Scientist: A tyrosine sits in a loop between helices of our target, the mitochondrial Cx9C motif-containing protein 4 from a yeast. What does a nanobody need to bind the surface around it?

The target sequence is MSDEINETCKPQACAIQNCLMKNGYNESKCSYYIDELYKCCKKFYESNGSSASSVCCPKFNLLQLKLKQRELGQIDANLIDTKHG

The starting nanobody, numbered sequentially rather than by an antibody scheme, is QVQLVESGGGSVQAGGSLRLSCAASGSISSIITMGWFRQAPGKEREGVAALLTNGGTTYYANSVKGRFTVSLDNAKNTVYLQMNSLKPEDTALYYCAASAHFLGLGLGSLFENYWGQGTQVTVSA

Colleague: Every structure and outcome here is computed, and none is measured. The starting nanobody has no reliable modelled position on the target, so its residues have no contacts we can assign.

Scientist: Take Y59R+L107G, in the binder's CDR2 and CDR3 loops. Is it expected to outperform the start?

Colleague: No, it is predicted to underperform. It trades an aromatic ring for a positive charge and removes a hydrophobic side chain, but with neither design reliably placed, contacts can't explain the drop. The start remains the parent sequence, our best so far.

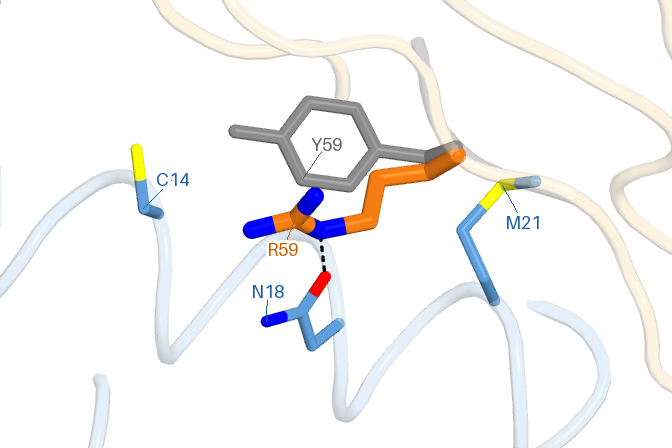
Y59R near target C14, N18 and M21, with the old binder overlaid on the new pose, the old side chain gray, the new orange and target residues blue. Here and below, any dashes link polar atoms that lie close in one sampled model; the text goes by what most predictions agree on, which may be fewer bonds.

Scientist: Is predicted binding gained or reduced with H101N in CDR3?

Colleague: Neither; it's about the same. The smaller polar side chain leaves the pose uncertain, and the edit isn't kept.

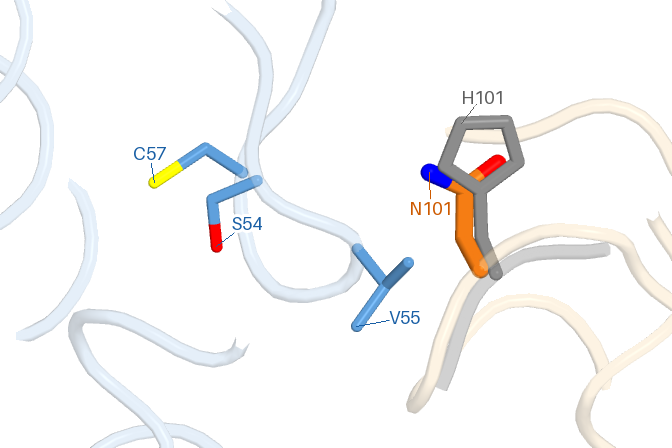
H101N near target S54, V55 and C57.

Scientist: Next door, is modelled binding worse or better with A100T?

Colleague: Essentially unchanged. Threonine adds a branch and a hydroxyl without settling the pose, so alanine stays.

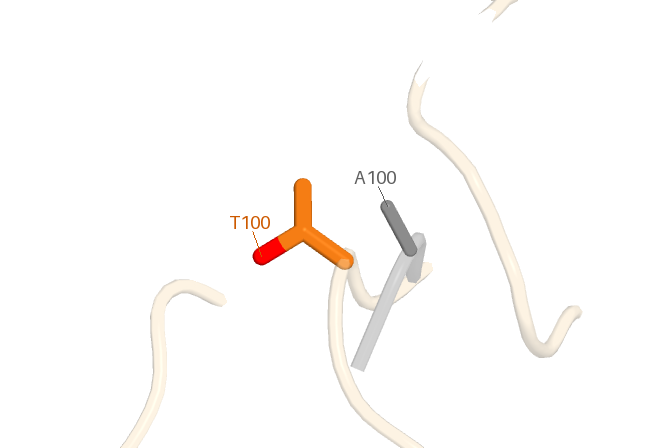
A100T, with no target residue near enough to draw.

Scientist: Does N113S, later in CDR3, make this a weaker binder?

Colleague: No, a stronger one in the prediction, and it becomes the parent sequence. The binder now has a defined pose, although S113 makes no consistent target contact. The effect may be indirect, through the loop's shape.

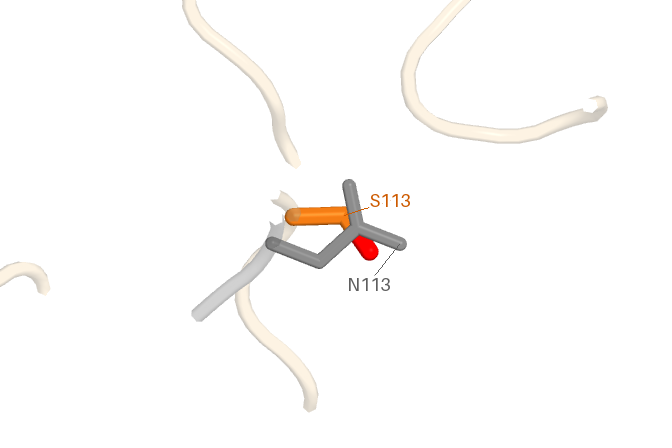
N113S, with no target residue near enough to draw.

Scientist: In that pose, binder Y59 rests on target Q17 and M21, and binder L107 on target L20, E27 and I34. Does binding go down with Y59Q+L107I?

Colleague: Yes, predicted binding falls sharply and the pose becomes uncertain. Losing the ring or moving the side chain's branch point could spoil packing, but this variant can't separate the two.

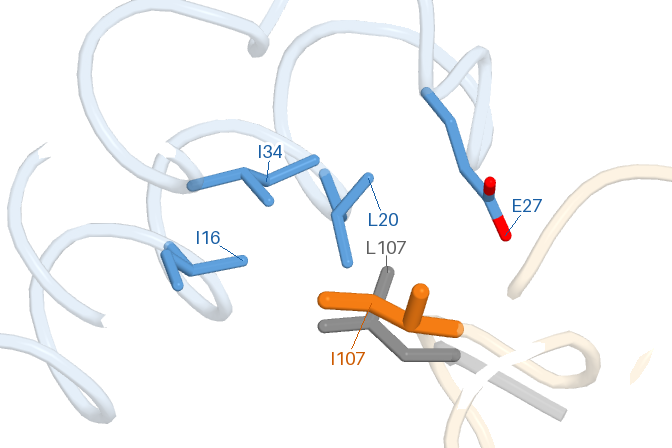
L107I among target I16, L20, E27 and I34.

Scientist: Binder L110 lies against target Y38, P58, L62 and K66. Does L107R+L110F, changing both leucines, undermine what the parent sequence does well?

Colleague: Yes, severely in the prediction, leaving no dependable pose. Arginine brings charge to a partly hydrophobic patch, despite target E27 nearby, and phenylalanine adds bulk. Either could be responsible.

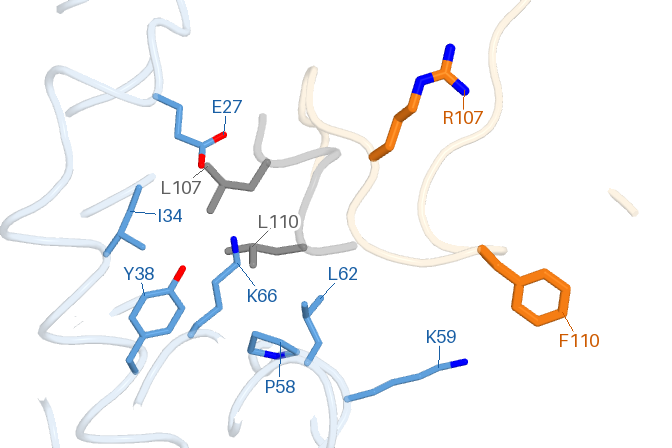
L107R+L110F overlaid on the earlier pose, near target E27, I34, Y38 and L62.

Scientist: Binder G104, in CDR3, has no consistent target contact. Is it fair to say G104A outperforms the parent sequence?

Colleague: No, it is predicted to underperform. A104 finds no steady partner either. Binder F102 gains target V55 and binder F111 gains target L37, but binder Y59 loses target Q17 and M21, and binder L103 loses target A13. The methyl may shift how this version of the loop sits.

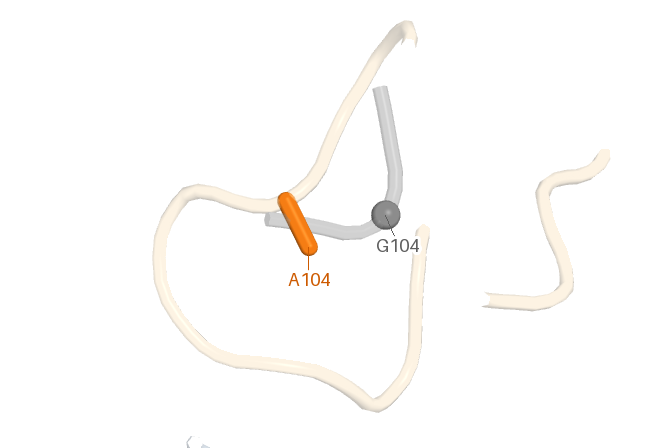
G104A, with no target residue near enough to draw.

Scientist: Is binding gained or reduced with L107Y alone, replacing the leucine against target L20, E27 and I34?

Colleague: Greatly reduced in the prediction, with no reliable placement. Tyrosine's long, polar-tipped ring probably fits that patch poorly. The parent sequence still carries only N113S.

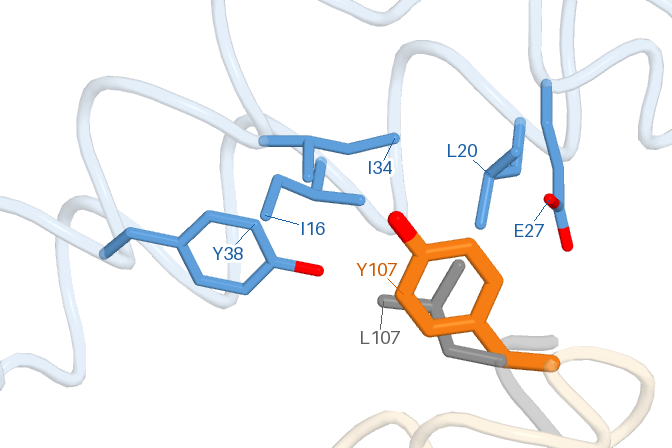
L107Y among target L20, E27, I34 and Y38.

Scientist: Binder L103, in CDR3, presses against A13, I16 and Q17 on a target helix. Is binding worse or better with L103G?

Colleague: Much better, as modelled, and the edit is kept. G103 only grazes target A13 and Q17, but binder Y59, H101 and F102 gain target N18, V55 and E7, respectively. Binder F102 gives up target A13 and C14, and binder L107 gives up target I34. Glycine's small size and flexibility may let the loop settle more favorably, so a side chain that makes contacts isn't necessarily helping.

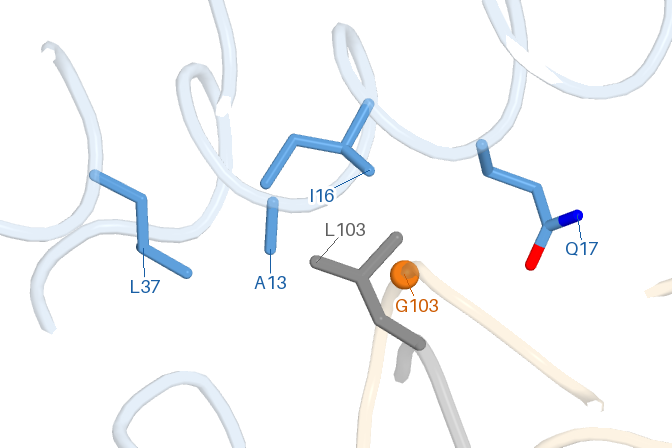
L103G beside target A13, I16 and Q17.

Scientist: Binder L105 hydrogen-bonds through its backbone to target Q17 and Y25, that loop tyrosine. Does L105S make a weaker binder?

Colleague: Yes, far weaker by prediction, and the pose is no longer dependable. Serine has the same backbone groups, so those bonds alone don't explain it. Leucine may support the loop shape that presents them.

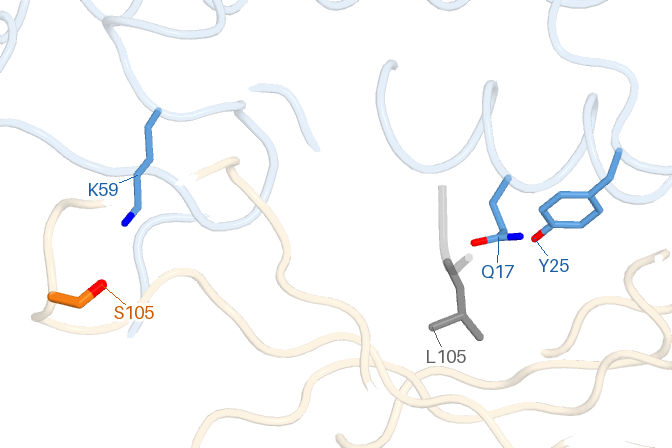
L105S overlaid on the earlier pose, near target Q17 and Y25.

Scientist: Binder F102 touches target E7, K10, V55 and C56, and shares a backbone-to-backbone hydrogen bond with V55. Does binding go down with F102Q?

Colleague: No, predicted binding stays about level, so the parent sequence is unchanged. Q102 hydrogen-bonds to target E7 and keeps the other packing and the backbone bond. An aromatic ring seems dispensable here.

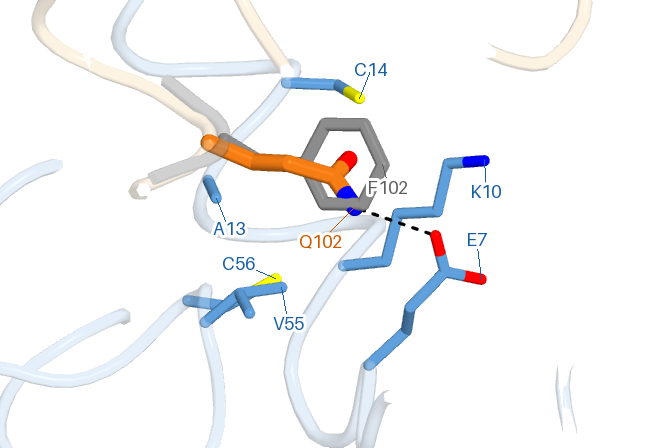
F102Q near target E7, K10, V55 and C56.

Scientist: Binder G104 now makes a backbone hydrogen bond to target Q17. Does G104Y undermine the parent sequence?

Colleague: Yes, the predicted loss is large. Y104 reaches target I16 and L37, but the hydrogen bond disappears. Binder F102 trades target E7 for C14, while binder H101 and F111 lose target V55 and L37, respectively. The ring probably displaces its neighbors.

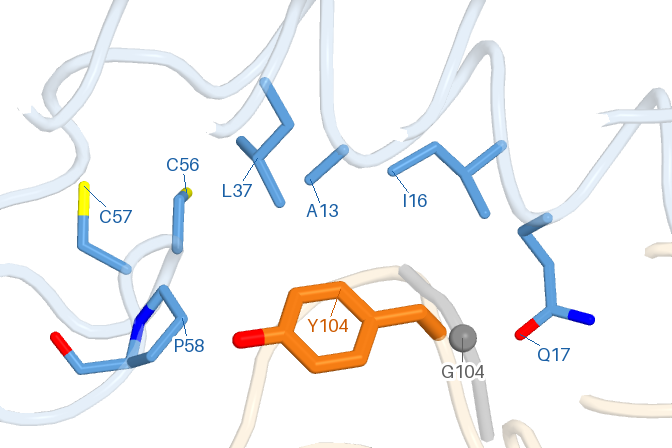
G104Y among target I16, Q17 and L37.

Scientist: Binder I32, in CDR1, touches target V55, which binder F102 also contacts. Does I32F+F102L outperform the parent sequence?

Colleague: Yes, it is predicted to, and both edits carry forward. F32 spans target I5 and V55, L102 keeps the old phenylalanine's contacts, and binder N54 gains a hydrogen bond to target E7. The larger side chain at 32 may cover more hydrophobic surface, though neither edit is tested alone.

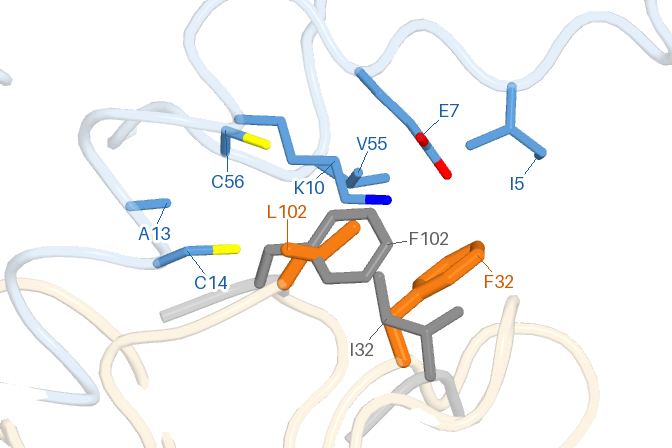
I32F+F102L near target I5, E7, K10 and V55.

Scientist: Binder N54, in CDR2, has that bond to E7, and binder L110 now rests on target Y38 and K66. Is binding gained or reduced with N54S+L110N?

Colleague: Sharply reduced, as computed. Binder S54 hardly reaches target E7, while N110 hydrogen-bonds to target Y38 and K66. Those new bonds apparently can't repay the lost packing and lost E7 bond, though each edit's share is unknown.

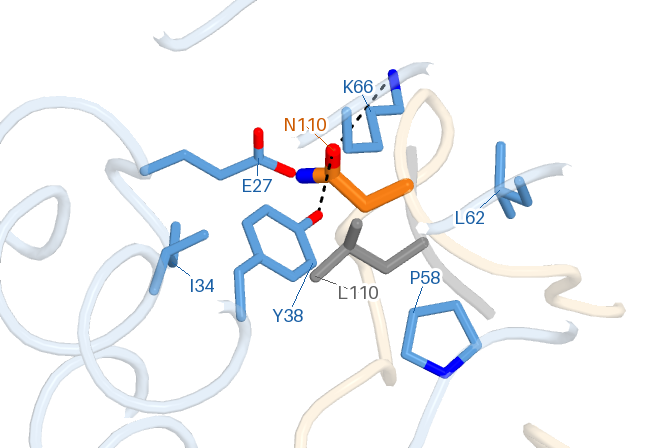
L110N near target Y38, L62 and K66.

Scientist: Binder F111, in CDR3, sits against target L37, C56, C57 and P58, and binder L105 has its backbone bonds to target Q17 and Y25. Is binding worse or better with L105N+F111I?

Colleague: Far worse in the prediction, with no trustworthy pose. A polar residue at 105 echoes L105S, but losing the ring at 111 could also matter.

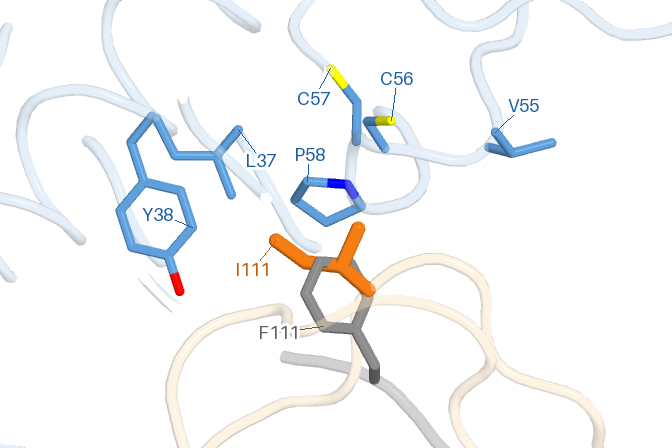
F111I near target L37, C56, C57 and P58.

Scientist: Does G104A+F111W make a weaker binder? It changes that same ring and the glycine bonded to target Q17.

Colleague: No, a stronger one as modelled, and it becomes the parent sequence. A104 keeps the backbone bond and adds packing against target I16, while W111 keeps the old ring's partners. Binder L110 trades target K66 for L37. G104A hurt earlier, so either the loop now accommodates it, perhaps through G103, or tryptophan's broader face may outweigh its cost.

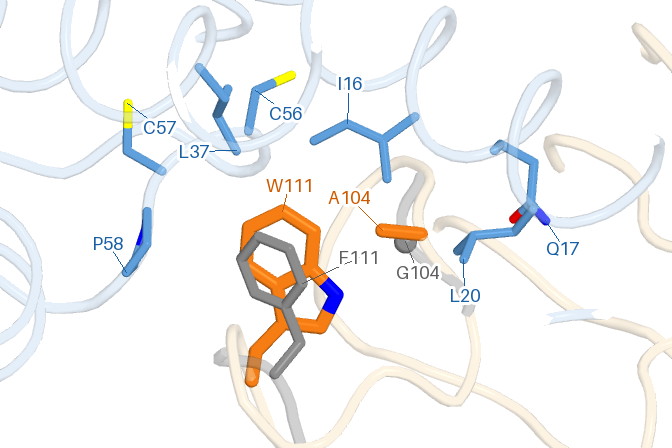
G104A+F111W among target I16, Q17, L37 and P58.

Scientist: Binder F32 covers target I5 and V55, and binder L110 meets target L37 and Y38. Does F32N+L110F undermine that arrangement?

Colleague: Yes, predicted binding drops steeply and the pose becomes uncertain, so neither edit stays. Asparagine may forfeit hydrophobic packing, and phenylalanine may crowd position 110. Both variants containing L110F fare badly, but neither isolates it.

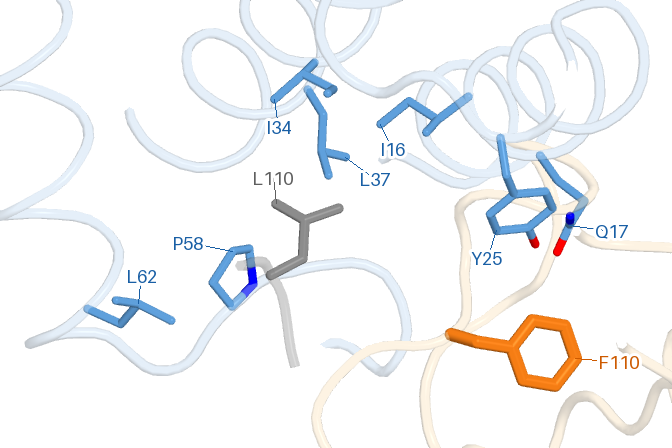
L110F overlaid on the earlier pose, near target I34, L37, P58 and L62.

Scientist: Which design comes out best overall?

Colleague: The one carrying I32F+F102L+L103G+G104A+F111W+N113S. It has a confidently modelled interface and is predicted to bind far better than the start.

Its sequence is QVQLVESGGGSVQAGGSLRLSCAASGSISSIFTMGWFRQAPGKEREGVAALLTNGGTTYYANSVKGRFTVSLDNAKNTVYLQMNSLKPEDTALYYCAASAHLGALGLGSLWESYWGQGTQVTVSA

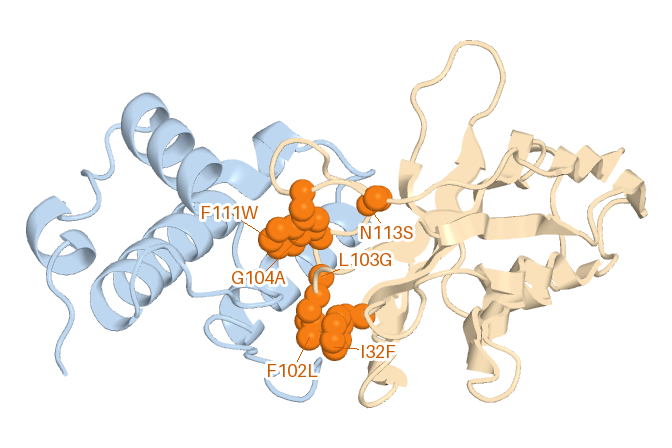
The final complex, with the target pale blue, the binder pale orange and side chains that differ from the start as orange spheres.

Scientist: So what does this target want from a binder?

Colleague: The predictions favor a CDR3 with closely fitted hydrophobic side chains: leucine at 107 against target L20, E27 and I34, leucine at 110 against target L37 and Y38, and an aromatic at 111 over target L37 and C56 to P58. They also favor a close backbone approach, with binder 102 bonding to target V55, 104 to target Q17, and 105 to target Q17 and Y25. That goes with glycine at 103, leucine at 105, and glycine or, depending on context, alanine at 104. Position 102 accepts varied side chains, and serine at 113 seems to help indirectly.

Around that core, binder F32 covers target I5 and V55, binder Y59 lies along target Q17, N18 and M21, and the binder's framework F37 meets target Y25. Binder N54 and S109 supply hydrogen bonds to target E7 and E27, respectively.

The predictions argue against leucine at 103, tyrosine at 104 or 107, and serine at 105. Paired edits also caution, less conclusively, against other replacements for the leucines at 105, 107 and 110, shortening N54, or removing the rings at 32, 59 and 111.